Interviewer: The target is a CENP-V/GFA domain-containing protein from Lipomycetaceae: MPSYNGSCDCGAIQFDADIDQPNGAILCHCDECKIRYGAFCPVFPVPDDKYKITKGKEYLKSWAYKGDSGEPVPCTFCSNCGTNLYRQPKPFAGNKIVIAGTLKEAWNSEELKPTASVYNSKKLHWFTIDNFKNLDQE

The starting nanobody, numbered sequentially along its chain, is: QVQLQESGGGLVQAGGSLRLSCAASGSTSSIIQYTWYRQAPGKQREWVATMFFNGQLYYASSVEGRFTLSRDNAKNTVYLQMNSLKPEDTAVYYCNLASVYRAYWGQGTQVTVSS

A model of the two together, with the target as the first chain:
Amino acid sequence: MPSYNGSCDCGAIQFDADIDQPNGAILCHCDECKIRYGAFCPVFPVPDDKYKITKGKEYLKSWAYKGDSGEPVPCTFCSNCGTNLYRQPKPFAGNKIVIAGTLKEAWNSEELKPTASVYNSKKLHWFTIDNFKNLDQE
Amino acid sequence: QVQLQESGGGLVQAGGSLRLSCAASGSTSSIIQYTWYRQAPGKQREWVATMFFNGQLYYASSVEGRFTLSRDNAKNTVYLQMNSLKPEDTAVYYCNLASVYRAYWGQGTQVTVSS
Repeated sequence: MPSYNGSCDCGAIQFDADIDQPNGAILCHCDECKIRYGAFCPVFPVPDDKYKITKGKEYLKSWAYKGDSGEPVPCTFCSNCGTNLYRQPKPFAGNKIVIAGTLKEAWNSEELKPTASVYNSKKLHWFTIDNFKNLDQE
Repeated sequence: QVQLQESGGGLVQAGGSLRLSCAASGSTSSIIQYTWYRQAPGKQREWVATMFFNGQLYYASSVEGRFTLSRDNAKNTVYLQMNSLKPEDTAVYYCNLASVYRAYWGQGTQVTVSS
């Protein structure tokens, strides 16, 4: 299983994440992602055991918002530079929802690009991406 | 709504095999992850294996190489093939499916591995 290195913007926090099938990134259009990331957020779901902080644990800080389940969603970020690293929504307990921008190897990788999307009814109306699997259906 | 029913548990000798099934009723088109957990008496629930919507597979180190998680989309069913079973694998096994909105849980199926 490949392991990818990632970091916050300032480099104080570094981590490894195991991602074997890279076409699993998800593009999230929820309101919180619009507020926190400017438009939307590409993310990788990764089990807790497969994500390891390798440097700078003392810079980790968390803040929580109220998710759609009504439960808090912790957002973990670098206290030095503010870079968001991951979220832990209650339905995905045991996993980190990793912010794809913290993995430089994902920026231009065909294998690591997002292929599915959520909260599509909240997507910015001027933004279009074709051929994404829609994961909104209940 | 998704409703889950686990099956395939039972009593087996150490070194044996079992295949657990988790049949889902309702649409699973929004499911992002498919997970098996287990819980032995008096212990906390333990993560066993997860498959993400793209087929990415993860296993706990205690079961890697012995257990295989798979999915049959036509039957709307998730499987856990358990080989080389050990007494330490004795537990109630739970199927869990999650979307961004909520998690769905089955009632569990008992697996007992005798020495």

Designer: Every structure and every effect on binding here comes from computation, not from an experiment.

Interviewer: In the first trial, would the A103W variant be predicted to bind less well than the starting design?

Designer: Yes, less well. The binder's A103, in CDR3, rests against the target's P91. With tryptophan there, the nanobody has no reliable placement on the target. Aromatic rings often stack well on proline, but this spot may lack room for one so large. The alanine stays.

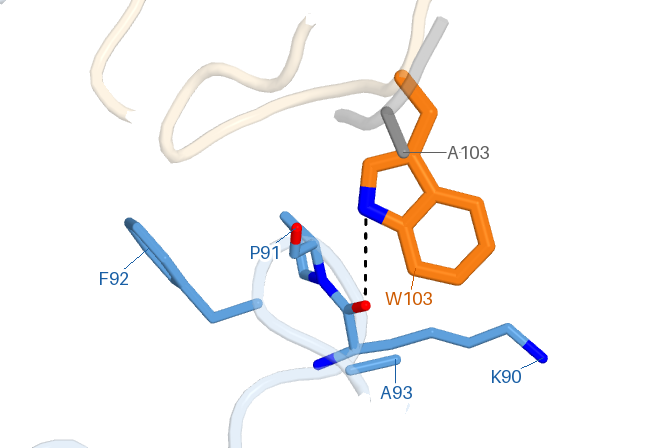
A103W near the target's P91 and F92, with the old side chain in gray, the new one in orange and target residues in blue. The close-ups each come from a single predicted structure, whose polar contacts are dashed; the discussion ignores those that don't recur across predictions.

Interviewer: F53N: keep or toss, going by predicted binding?

Designer: Toss; predicted binding worsens. F53, in the binder's CDR2, lies against the target's G24, I26, A116 and L135, a largely nonpolar patch. Asparagine is smaller and polar, so it probably covers that patch poorly, and the variant's position on the target becomes uncertain.

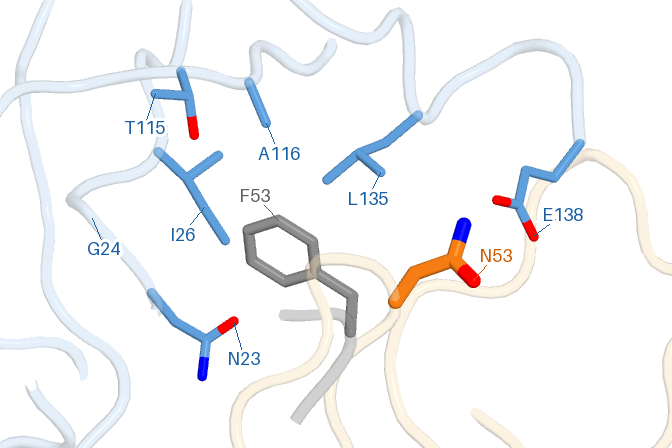
F53N with the target's G24, I26, A116 and L135.

Interviewer: What is your verdict on Q33E/A103F: a help, a hindrance, or neither for modelled binding?

Designer: A hindrance. The binder's Q33, in CDR1, contacts the target's F92 and hydrogen-bonds to N95. Glutamate puts a charge beside that aromatic ring and loses the amide's ability to donate a hydrogen bond. Phenylalanine at 103 again brings bulk next to the target's P91. No dependable complex emerges, and either edit could be responsible.

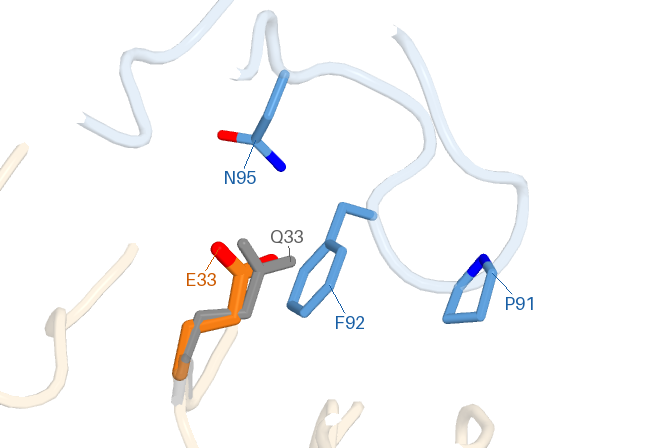
Q33E, laid onto the earlier design's pose, with the target's P91, F92 and N95.

Interviewer: With Y58K, would the binder be expected to hold the target more firmly?

Designer: No, less firmly. Y58, in CDR2, nestles against the target's M1, P47 and K50 and hydrogen-bonds to the backbone of D18. Lysine lacks the broad ring and could bring a positive charge close to the target's K50. Either might explain the result, though the variant's placement is too uncertain to tell.

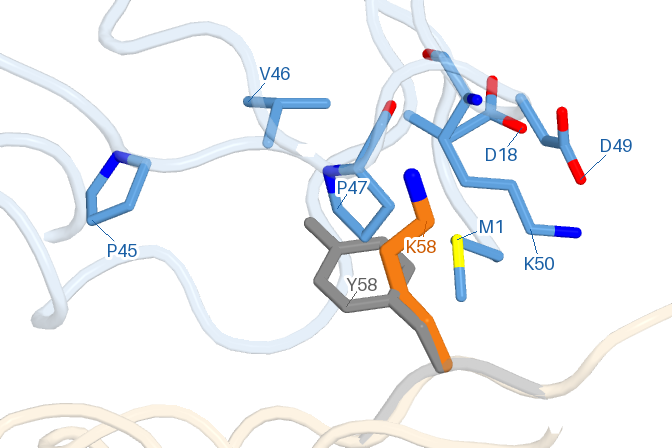
Y58K, laid onto the earlier design's pose, with the target's M1, D18, P47 and K50.

Interviewer: Is A98L deleterious to predicted binding?

Designer: Yes, deleterious. The binder's A98, in CDR3, sits against the target's P91 and F92. Leucine suits those neighbours chemically, yet the prediction no longer settles on a binding arrangement. I suspect there is space for a methyl group and little more. The starting design is still the best so far.

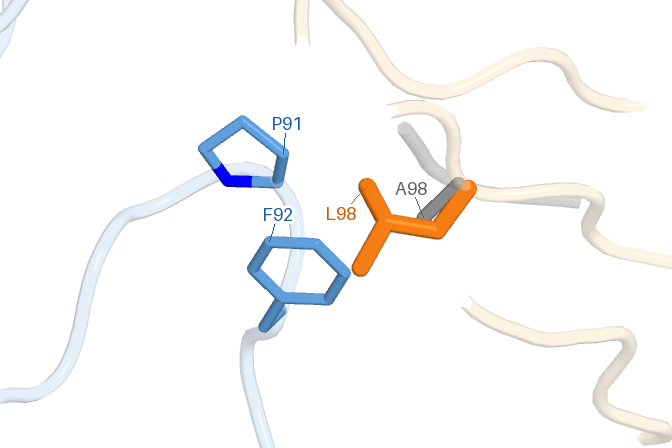
A98L, laid onto the earlier design's pose, with the target's P91 and F92.

Interviewer: Is the target predicted to be bound less tightly after Q56S?

Designer: No, much more tightly. The binder's Q56, in CDR2, leans on the target's D20 and Q21 and hydrogen-bonds to the Q21 backbone. Serine gives up the packing but keeps a bond to that backbone. Next door, the backbone of the binder's L57 gains a hydrogen bond to the target's D20, and Y58 now bonds to the D20 backbone. The shorter side chain seems to let CDR2 fit more closely against this target loop. Q56S joins the best design so far.

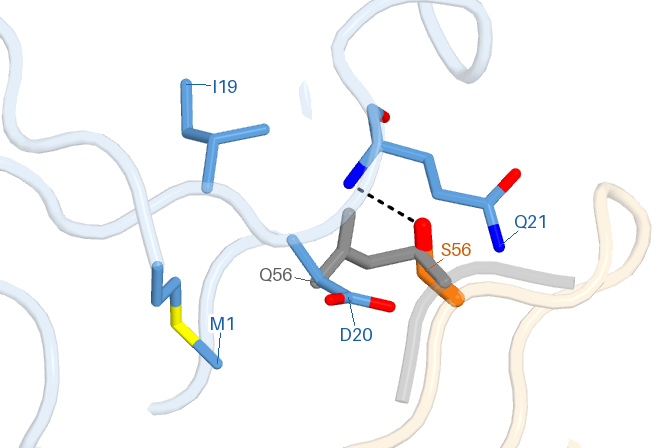
Q56S with the target's I19, D20 and Q21.

Interviewer: Would the F52L/Y58N variant be predicted to bind less well than that design?

Designer: Yes, far less well. Both edits remove rings from CDR2. F52 covers the target's P45 and P47, while Y58 meets M1, D20, P47 and K50 and bonds to the D20 backbone. Leucine and asparagine offer less flat surface, and the variant finds no convincing fit. Losing aromatic cover around P47 is a plausible cause, but I cannot divide the blame between the edits.

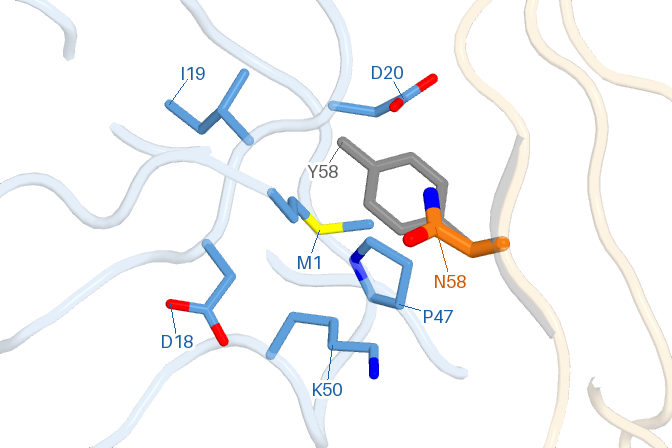
Y58N, laid onto the earlier design's pose, with the target's M1, D20, P47 and K50.

Interviewer: On predicted binding, do we keep or toss S56R?

Designer: Toss; it worsens greatly. The binder's S56 hydrogen-bonds to the target's Q21 backbone, whereas with arginine the whole placement is in doubt. One might expect arginine to pair with the target's acidic D20. But glutamine already fares worse than serine here, so size appears to matter more than a possible salt bridge.

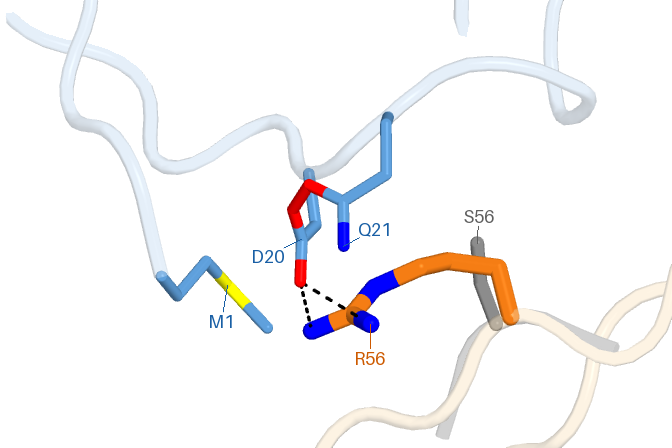
S56R with the target's M1, D20 and Q21.

Interviewer: Does L57I/Y104F come out as a help, a hindrance, or neither for computed binding?

Designer: A hindrance. In CDR2, position 57 keeps its backbone hydrogen bond to the target's D20. In CDR3, Y104 has no consistent contact in the best design so far, and phenylalanine only grazes the target's Q137. These contacts do not explain the decline. Both edits are dropped.

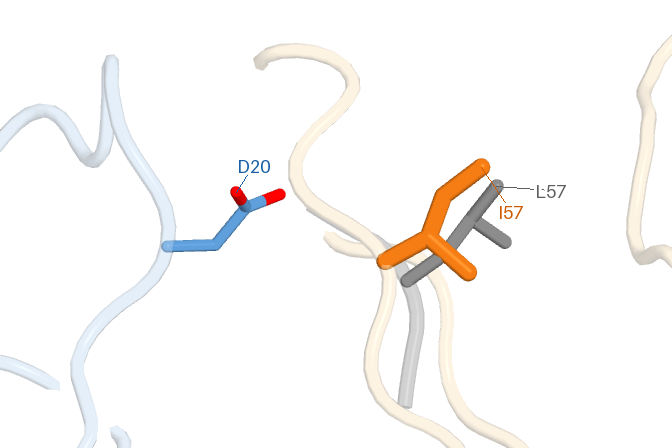
L57I with the target's D20.

Interviewer: Given S56Q/V100P, would the modelled binder hold on more firmly?

Designer: No, far less firmly. Position 56 returns to glutamine, already seen to be poorer than serine. The binder's V100, in CDR3, fits against the target's F92, V118 and Y119, and proline could both disturb that hydrophobic contact and constrain the loop. This variant cannot be placed with confidence, while the starting design can despite its Q56, so the proline probably adds harm of its own.

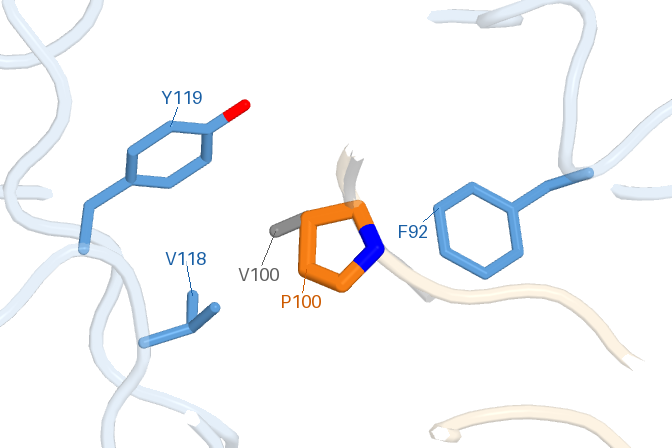
V100P with the target's F92, V118 and Y119.

Interviewer: Do the predictions make S56G deleterious to binding?

Designer: No, it is advantageous. Serine's hydrogen bond to the target's Q21 backbone goes, and glycine merely brushes D20, P22 and N23. The gains are elsewhere in CDR2: F52 reaches the target's N23, F53 reaches K133, and N54 hydrogen-bonds to the P22 backbone. Glycine has no side chain and allows unusual backbone angles, which may let the turn settle so that its neighbours engage. That fits the order here: glycine ahead of serine, and serine well ahead of glutamine and arginine. G56 is carried forward.

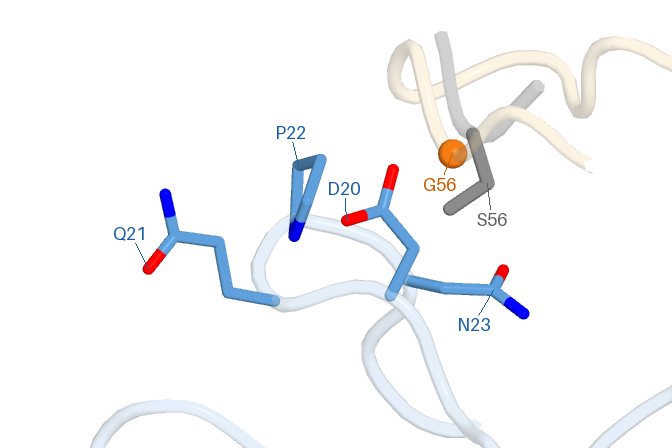
S56G with the target's D20, Q21, P22 and N23.

Interviewer: Should we expect the target to be bound less tightly after F53Y?

Designer: No, about equally tightly in the prediction. The binder's tyrosine meets the same target residues as phenylalanine: I26, A116, K133 and L135. Its hydroxyl adds no hydrogen bond to the target. Set beside F53N, this suggests that the large ring is what counts. F53 stays.

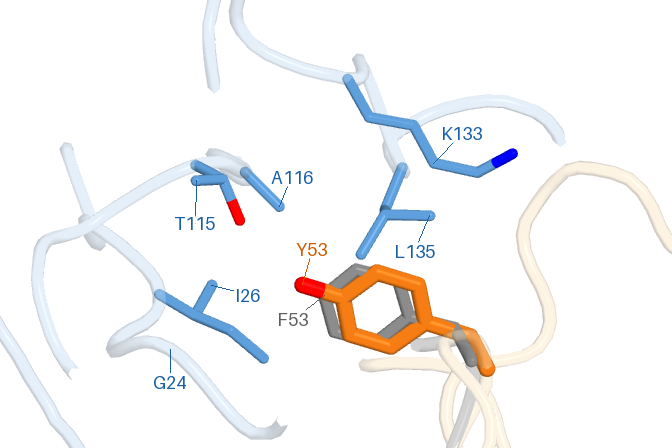
F53Y with the target's I26, A116, K133 and L135.

Interviewer: Would Q33S/F52Y be expected to bind less well than the best design so far?

Designer: No, it is predicted to bind better. Serine at 33 loses glutamine's hydrogen bond to the target's N95 and keeps only slight contact with F92. Tyrosine at 52 stays on the target's P45 and P47, trades contact with N23 for V46, and forms its own hydrogen bond to N95. That bond thus passes from CDR1 to CDR2, perhaps with the smaller serine making room for the hydroxyl. Neither edit is tested alone, so the credit belongs to the pair, and both are kept.

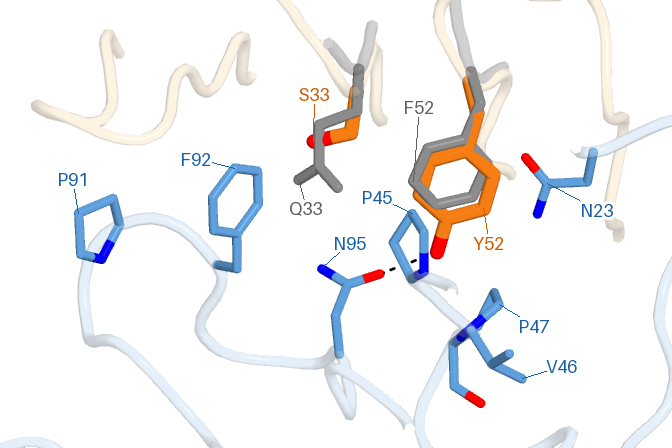
F52Y/Q33S with the target's P45, V46, P47, F92 and N95.

Interviewer: T50Y: keep or toss, as far as modelled binding goes?

Designer: Toss; modelled binding is much worse. The binder's T50, in CDR2, only skims the target's P47. Tyrosine makes fuller contact with P47 and also reaches N95, but there are losses elsewhere. The binder's Y59 loses its backbone hydrogen bond to the target's K50, V100 comes away from F92, and A103 from P91. The ring probably acts as a wedge, gaining local contact while prying other parts of the interface apart.

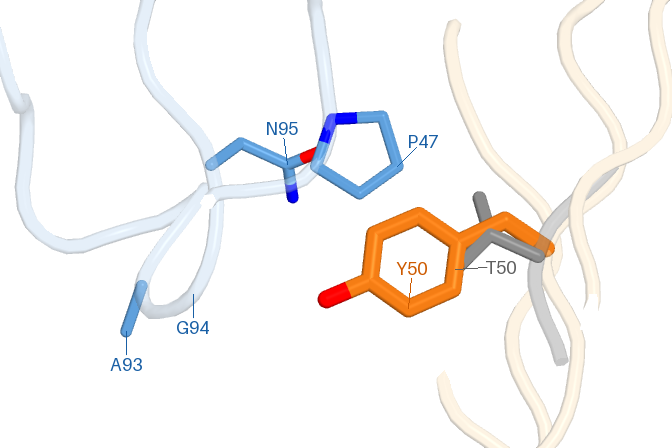
T50Y with the target's P47, A93, G94 and N95.

Interviewer: And your verdict on S30G for predicted binding: help, hindrance, or neither?

Designer: Neither, really. The binder's S30, in CDR1, makes a backbone-to-backbone hydrogen bond with the target's Q137 and contacts E138. Glycine has only glancing contact with L135 and Q137. The lost bond has no clear cost, perhaps because the end of the target's chain is flexible. With nothing gained, S30 stays.

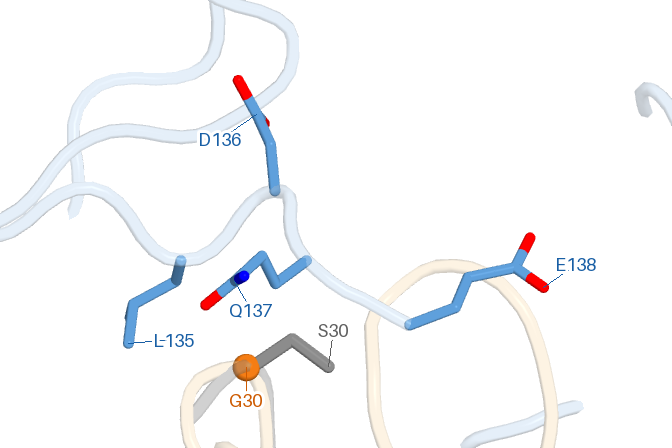
S30G with the target's L135, Q137 and E138.

Interviewer: Which design comes out best overall?

Designer: The one carrying Q33S/F52Y/Q56G. It is predicted to bind far better than the start, and its interface is modelled with confidence. Its sequence is: QVQLQESGGGLVQAGGSLRLSCAASGSTSSIISYTWYRQAPGKQREWVATMYFNGGLYYASSVEGRFTLSRDNAKNTVYLQMNSLKPEDTAVYYCNLASVYRAYWGQGTQVTVSS

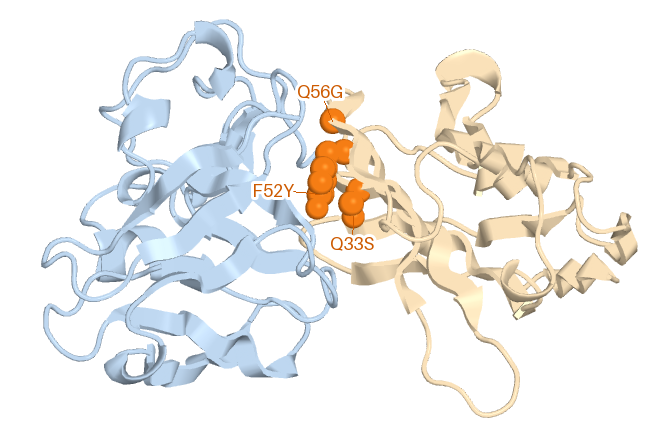
The whole final complex, with the target in pale blue, the binder in pale orange and the side chains that differ from the start as orange spheres.

Interviewer: So what does this target want from a binder?

Designer: The predictions favor a closely fitted CDR2 with aromatic side chains. That means phenylalanine or tyrosine at 53 on the target's I26, A116 and L135, and tyrosine at 58 by its M1, D20 and P47. They also favor tyrosine at 52, paired with serine at 33, to cover the target's P45 to P47 and bond to N95. Position 56 does best as glycine, with the binder's N54, L57 and Y58 hydrogen-bonding along the target's D20 to N23.

Around the target's P91 and F92, the favored design keeps compact nonpolar side chains: A98, V100 and A103. The binder's I32 also meets F92, its Y101 lies against Y119, and its framework contributes W47 against P47 and Y37 bonded to the A93 backbone, though no trial tests those positions.

The predictions argue against long side chains at 56, added bulk at 50, 98 or 103, trading the ring at 53 for asparagine or at 58 for lysine, and probably proline at 100. On this surface, a larger side chain with more contacts of its own can still lower predicted binding, apparently by keeping its neighbours from making theirs.